# Designing a nanobody against a Microvirga phospholipase A2 domain

The target, from a Microvirga phospholipase A2 domain-containing protein: MFHGNWCGAGDADRASPIDALDRACRAHDLCYERHGRGACLCDKAILETTATLVKSPEVPEAVRSKAATVNSLFSAALCTETAKIPR

The starting nanobody: QVQLVESGGGLVQAGDSLTLSCAASGRTSSIKLVGWFRQHPGKEREFVASIKMSSGSTYYADSVKGRFTISRDDVKNMVYLQMNSLKPEDTAVYYCAAFIIRRETPTGGFDVYWGQGTQVTVSS

Here is the predicted structure of the unmutated complex.
Amino acid sequence: MFHGNWCGAGDADRASPIDALDRACRAHDLCYERHGRGACLCDKAILETTATLVKSPEVPEAVRSKAATVNSLFSAALCTETAKIPR
Amino acid sequence: QVQLVESGGGLVQAGDSLTLSCAASGRTSSIKLVGWFRQHPGKEREFVASIKMSSGSTYYADSVKGRFTISRDDVKNMVYLQMNSLKPEDTAVYYCAAFIIRRETPTGGFDVYWGQGTQVTVSS
């Protein structure tokens, strides 16, 4: 586990997230459950949220630097476009 | 399934230089990002520097920018932290961390593997 209850590997005990970065990690984990691992829409969402957190002065510096780490990680990752299901 | 070992820590005087090494073994091809973090007594680990394994792009905490340089040797599976112009406030246990995007399992978005840490002490 890198940060909080949701950022990183481990069993998802689904505990409440501890802060804004942990909420972003939860949203990303749940997005993967819904859309599949590596789904580009999920990775784009966490990239956007972590970029915002890095610039947010109300977020503690320690959390902002961890948000920058998560942003760097997913900016380096290849993602998978999920095939659209026609309706 | 990644092991990391830090080395190169020690006791130095303010103004000195020191190079930390991080040796990676195991499934090293899965590593997407390597970072250096440090832990001051009684505090949480704080970010120092990172390097993307795909591009070599680097990122530094403001407190070390211009003094520290992260680099890599892909053949040896080594990541280095060159620390110049050391200050007493750089005193900490330094950890390397390897970040992996999980593609094969449905749990979590990424995994992190930590080394055991190496002590750096900078006396005034």

The site spans target helix residues, including Asp29 and the stretch from Ser65 to Ala76, and loops bearing Phe2, Cys7 to Ala9, and Arg37. All structures and binding outcomes here are computed predictions, not measurements. Numbering is sequential along each chain, without an antibody scheme. Every mutation is in the binder, and each trial modifies the running best, initially the starting nanobody.

1. Is predicted binding worse or better with Arg102→Asn + Asp111→Ser? Better. In CDR3, Asn102 keeps the backbone hydrogen bond to target Arg37, while Ser111 only grazes target Ala9, against which the aspartate packed. These contacts do not explain the gain. Both mutations enter the running best.

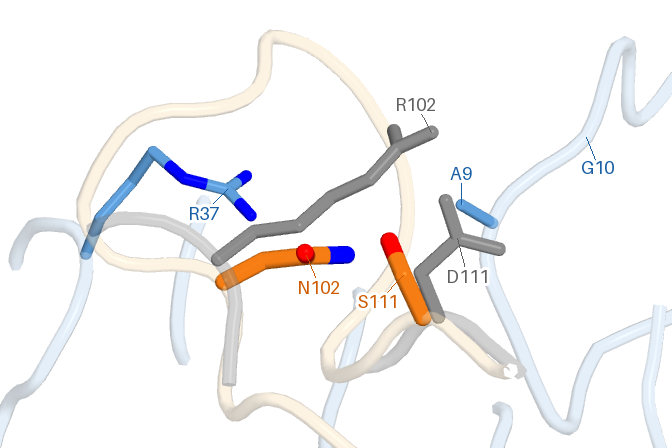
Arg102→Asn + Asp111→Ser near target Ala9, Gly10 and Arg37, with old side chains gray, new ones orange and target residues blue. Here and below, any dashes link polar atoms that lie close in one sampled model; only those that persist from model to model count as bonds in the text.

2. Is the Asn102→Arg variant predicted to bind less well than the running best? Yes, less well. Either residue bonds to target Arg37 through its backbone, so the preference for asparagine probably lies in the side chain, perhaps because it spares Arg37 a positive neighbor. Asn102 stays.

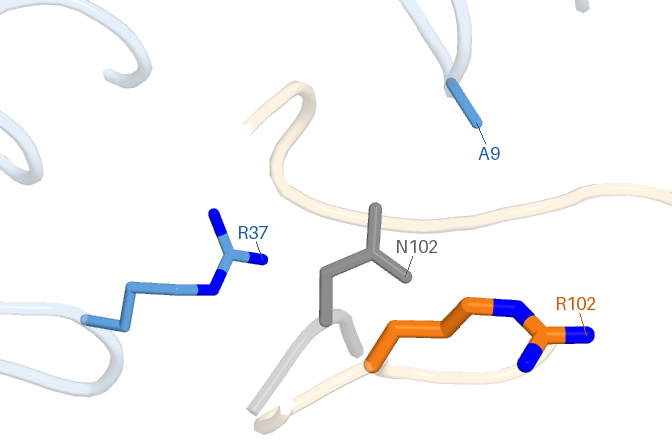
Asn102→Arg near target Ala9 and Arg37.

3. What's the computed verdict on Gly109→Leu? Unfavorable: weaker binding. Leucine at this CDR3 position packs against target Cys25, His28, Asp29 and Phe74, but glycine's backbone hydrogen bond to Asp29 disappears. Binder Gly108 also loses its bond to target Arg37, although binder Arg103 gains one. The backbone fit seems to outweigh added packing, and glycine stays.

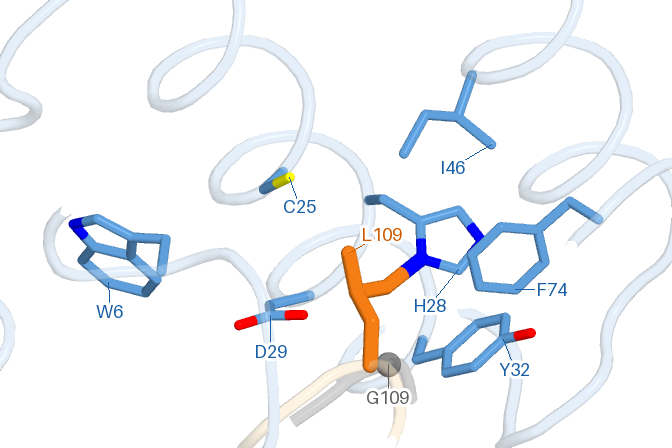
Gly109→Leu among target Cys25, His28, Asp29 and Phe74.

4. Is modelled binding worse or better with Phe110→Gly? Far worse. This CDR3 phenylalanine nestles among target Phe2, Cys7, Gly8, Val70, Leu73 and Phe74 and shares a backbone hydrogen bond with Ala9. Glycine hardly touches that pocket, and binder Gly108 and Gly109 lose their hydrogen bonds too. The ring, which stays, appears to anchor the loop.

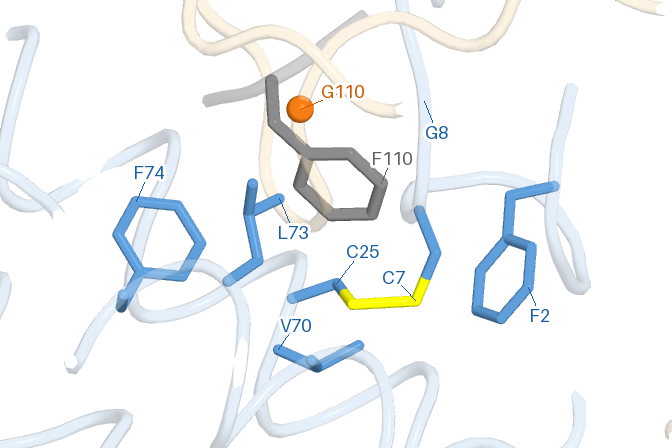
Phe110→Gly among target Phe2, Val70, Leu73 and Phe74.

5. Is the Phe99→Ile variant expected to bind less well? Yes, much less well. Phe99, early in CDR3, lies against target Phe2, Thr69 and Leu73; with isoleucine, the complex cannot be placed reliably. Both are hydrophobic, so the ring's reach or flat shape probably matters. Phe99 stays.

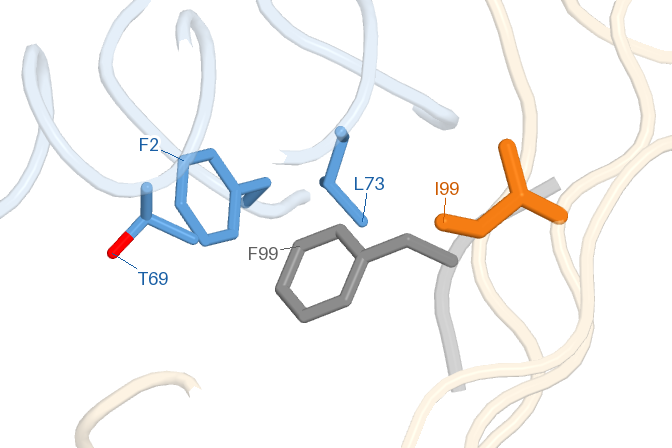
Phe99→Ile near target Phe2, Thr69 and Leu73.

6. What's the predicted verdict on Gly108→Ala? Indifferent: no real change. In CDR3, glycine's backbone hydrogen bond to target Arg37 gives way to packing against target Gly8, plausibly an even trade. The running best keeps glycine.

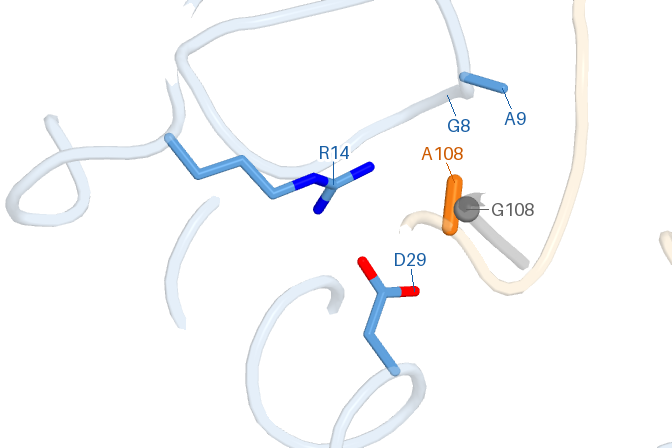
Gly108→Ala near target Gly8 and Ala9.

7. Is computed binding worse or better with Ser54→Asn + Ile100→Thr? Better. In CDR2, Asn54 preserves serine's hydrogen bond to the backbone of target Ala76 and adds packing there. Position 100, in CDR3, makes no lasting target contact either way. The added packing may help, but neither mutation is tested alone. Both carry forward.

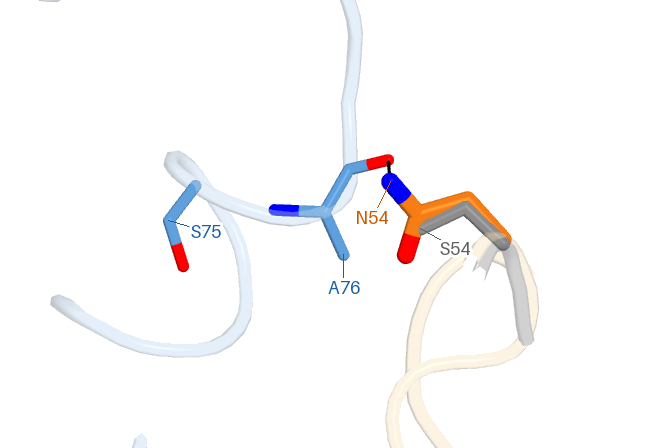
Ser54→Asn near target Ser75 and Ala76.

8. Is the Arg103→Val + Thr107→Asp variant predicted to bind less well? No, about as well. In CDR3, valine gives up arginine's salt bridge to target Asp43, hydrogen bond to the Leu78 backbone and packing on Gly38. Asp107 settles against target Ala9, which threonine only brushed. Either the effects offset or arginine's contacts contribute little. Neither mutation is kept.

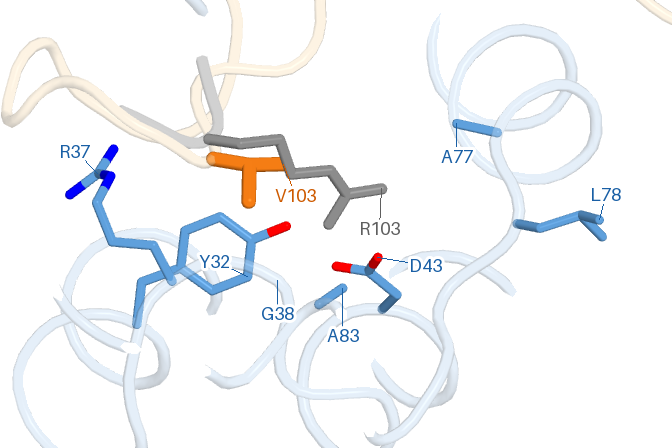
Arg103→Val near target Gly38, Asp43 and Leu78.

9. What's the modelled verdict on Lys52→Trp + Asn54→Glu? Unfavorable: much weaker binding. Tryptophan adds contact with target Leu73 but loses lysine's hydrogen bond to Ser75, and Glu54 lets go of target Ala76. Binder Lys32 and Leu33 also lose packing on that helix. Bulk or lost hydrogen bonds in CDR2 could be responsible. Both mutations are dropped.

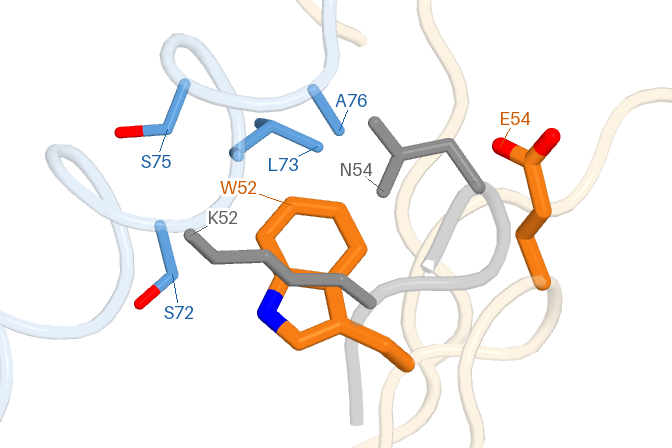
Lys52→Trp + Asn54→Glu beside target Ser72, Leu73, Ser75 and Ala76.

10. Is predicted binding worse or better with Glu104→Arg + Phe110→Tyr? Far worse. In CDR3, Arg104 gains a backbone hydrogen bond to target Arg37, while binder Asn102 and Gly108 lose theirs. Tyr110 bonds to the backbone of target Gly8 but loses Phe2, Val70 and the Ala9 bond. Its hydroxyl may suit the hydrophobic pocket poorly, though Arg104 could share the blame. Neither is kept.

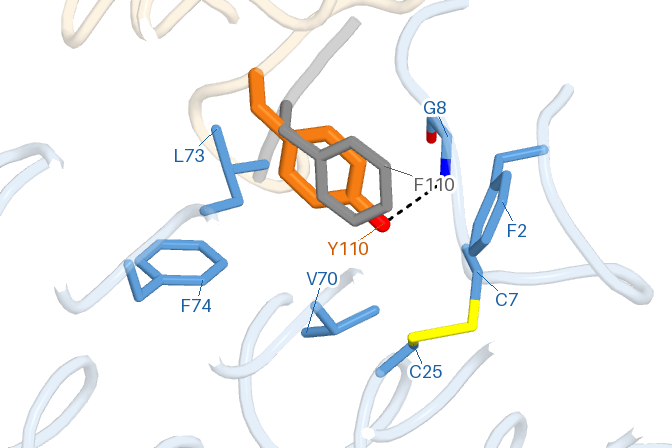
Phe110→Tyr among target Phe2, Gly8, Val70 and Phe74.

11. Is the Leu33→Phe + Gly108→Lys variant expected to bind less well? Yes, much less well. Leu33, in CDR1, rests on target Thr69, Ser72 and Leu73, and Gly108 bonds to target Arg37. The variant yields no dependable binding geometry. Either larger side chain might crowd the interface, and both are dropped.

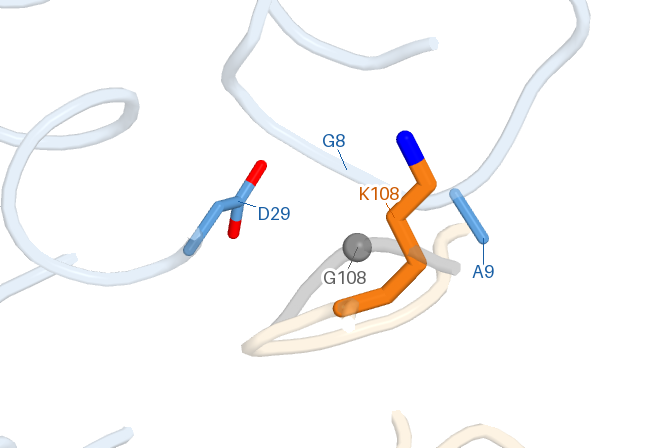
Gly108→Lys near target Gly8, Ala9 and Asp29.

12. What's the computed verdict on Tyr59→Trp + Arg103→Tyr? Indifferent: little change. Trp59, in CDR2, loosens contact with target Ala68. Tyr103 keeps the contacts with target Gly38 and Leu78 but cannot form the Asp43 salt bridge, again suggesting that the bridge is dispensable. The running best stands.

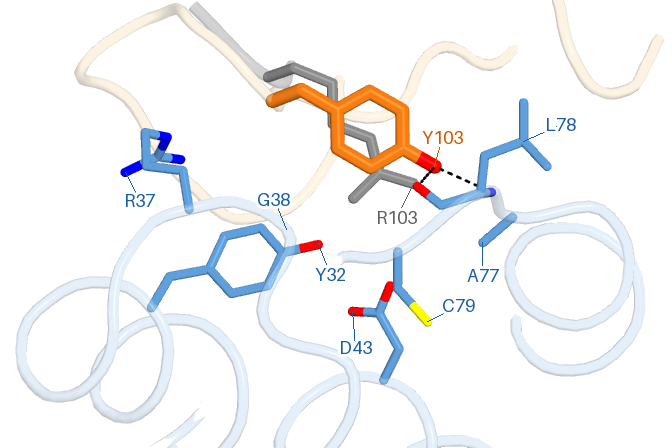
Arg103→Tyr near target Gly38, Asp43 and Leu78.

13. Is modelled binding worse or better with Leu33→Val + Phe110→Tyr? Far worse. The shorter Val33 no longer reaches target Thr69, and Tyr110 again bonds to target Gly8 while losing Phe2, Val70 and Ala9, plus Cys7. Binder Asn54 and Asn102 also lose their hydrogen bonds. Tyrosine is suspect after two similar results, but is never isolated. Neither mutation is kept.

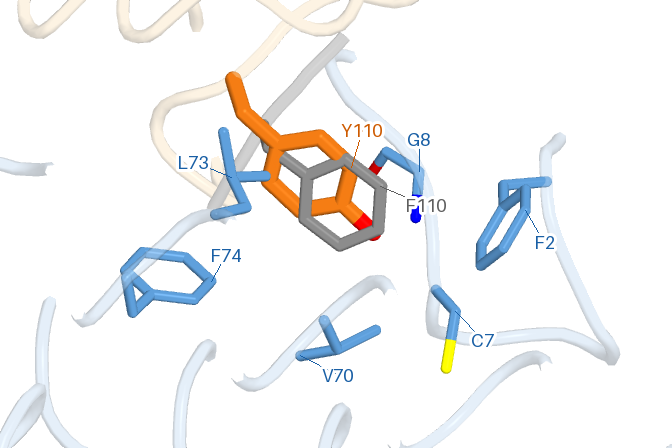
Phe110→Tyr near target Phe2, Cys7, Gly8 and Val70.

14. Is the Thr107→Pro variant predicted to bind less well? No, it binds better. Proline packs against target Ala9, which threonine only brushed. Binder Arg103 gains a backbone hydrogen bond with target Gly38 and contact with Cys79, and binder Pro106 meets target Arg37, although binder Thr105 loses its bond there. Proline's restricted backbone may hold CDR3 in a suitable shape. It joins the running best.

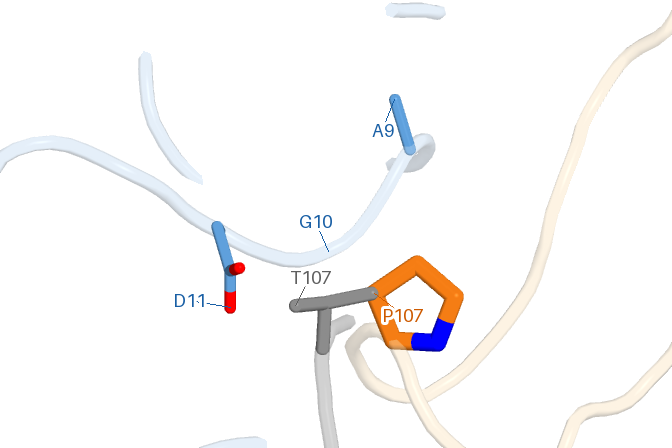
Thr107→Pro near target Ala9, Gly10 and Asp11.

15. What's the predicted verdict on Glu104→Pro? Unfavorable: weaker binding. Glutamate hardly touches target Arg37, whereas Pro104 and binder Pro106 both gain backbone hydrogen bonds to it. However, binder Arg103 loses its bonds to target Gly38 and Ala77 and its packing on Cys79. Stiffening here may pull that neighbor out of place. Glu104 stays.

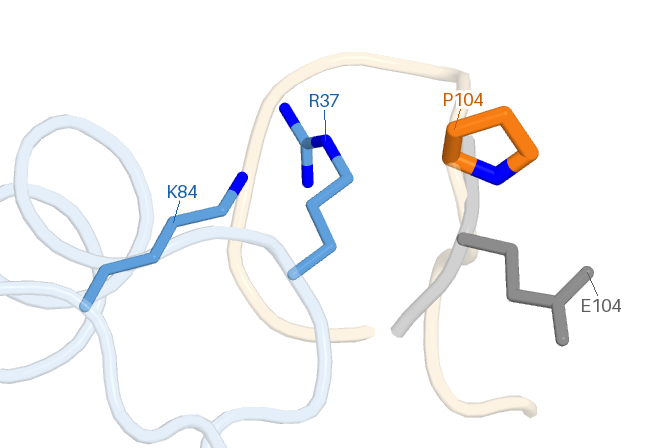
Glu104→Pro near target Arg37 and Lys84.

16. Is computed binding worse or better with Asn54→Ser + Ser111→Asp? Far worse. Both restore starting residues. Ser54 loses the hydrogen bond and packing at target Ala76, while position 111 only grazes target Ala9 either way. Binder Pro107 leaves Ala9, and binder Arg103 loses its bonds to target Gly38 and Ala77. The loss cannot be assigned to one mutation, and both are dropped.

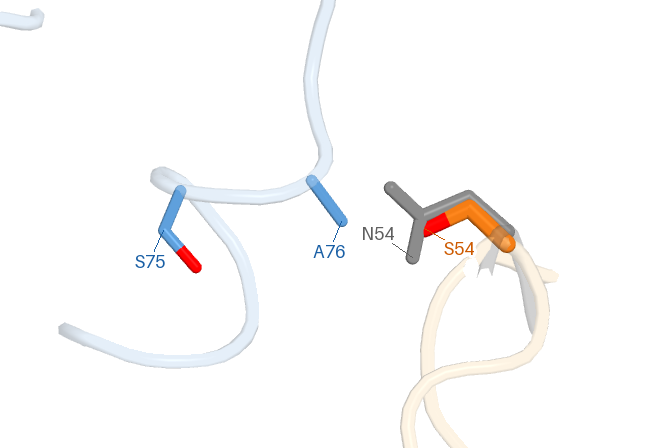
Asn54→Ser near target Ser75 and Ala76.

17. Is the Leu33→Ala + Val112→Ile variant expected to bind less well? Yes, much less well, and no reliable complex emerges. Alanine is probably too short to replace leucine against target Thr69, Ser72 and Leu73, while isoleucine may crowd target Met1 and Phe2, where CDR3's Val112 packs. Neither is kept.

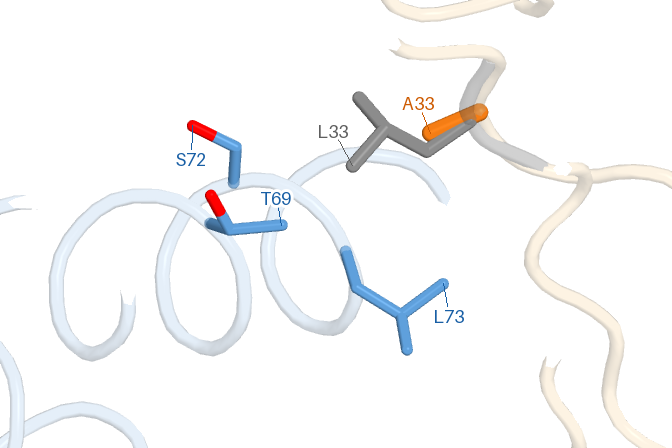
Leu33→Ala near target Thr69, Ser72 and Leu73, with the variant laid onto the earlier design's pose.

18. What's the modelled verdict on Tyr59→Phe? Indifferent: essentially unchanged binding. Both rings pack against target Ala68, so the hydroxyl appears unnecessary. Tyr59 stays.

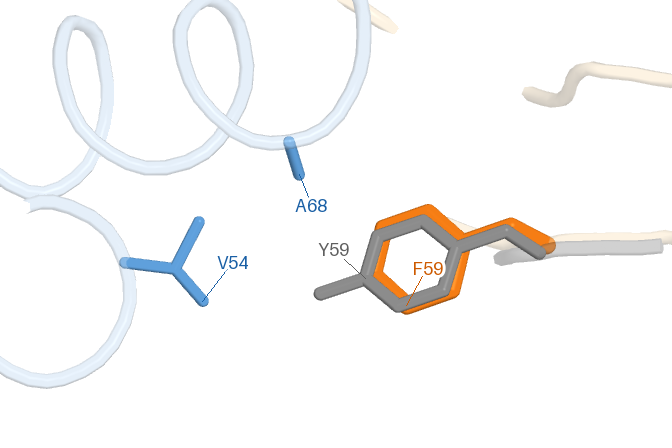
Tyr59→Phe near target Val54 and Ala68.

The overall best comes from trial 14 and carries Ser54→Asn + Ile100→Thr + Arg102→Asn + Thr107→Pro + Asp111→Ser. It is predicted to bind far better than the start, with a confidently modelled interface.

Its sequence: QVQLVESGGGLVQAGDSLTLSCAASGRTSSIKLVGWFRQHPGKEREFVASIKMNSGSTYYADSVKGRFTISRDDVKNMVYLQMNSLKPEDTAVYYCAAFTINRETPPGGFSVYWGQGTQVTVSS

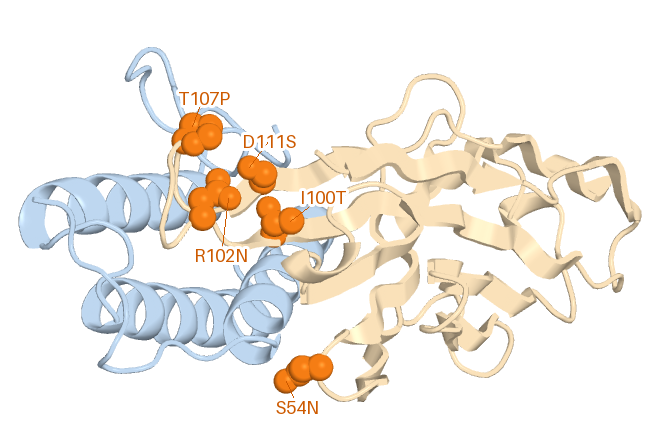
The final complex, with the target pale blue, the binder pale orange and side chains that differ from the start as orange spheres.

Against this target, the predictions favor a hydrophobic core: binder Phe110 in the pocket lined by target Phe2, Val70, Leu73 and Phe74, and binder Phe99 against target Phe2, Thr69 and Leu73. Binder Leu33 and Val112 flank this core; every variant resizing them fares much worse, though always with a second mutation present.

Around the core, the predictions favor binder Gly109 for its backbone bond to target Asp29, Pro107 against target Ala9, and asparagine over arginine at 102. Binder Lys52 and Asn54, which hydrogen-bond to target Ser75 and Ala76, and the small, neutral Ser111 are supported only by paired mutations. Binder positions 59 and 103 appear tolerant, and 108 accepts alanine.

The predictions argue against removing either core ring, placing leucine at binder position 109 or proline at 104, and, less certainly, using tyrosine at 110. New contacts tend not to help when they displace the surrounding hydrogen bonds.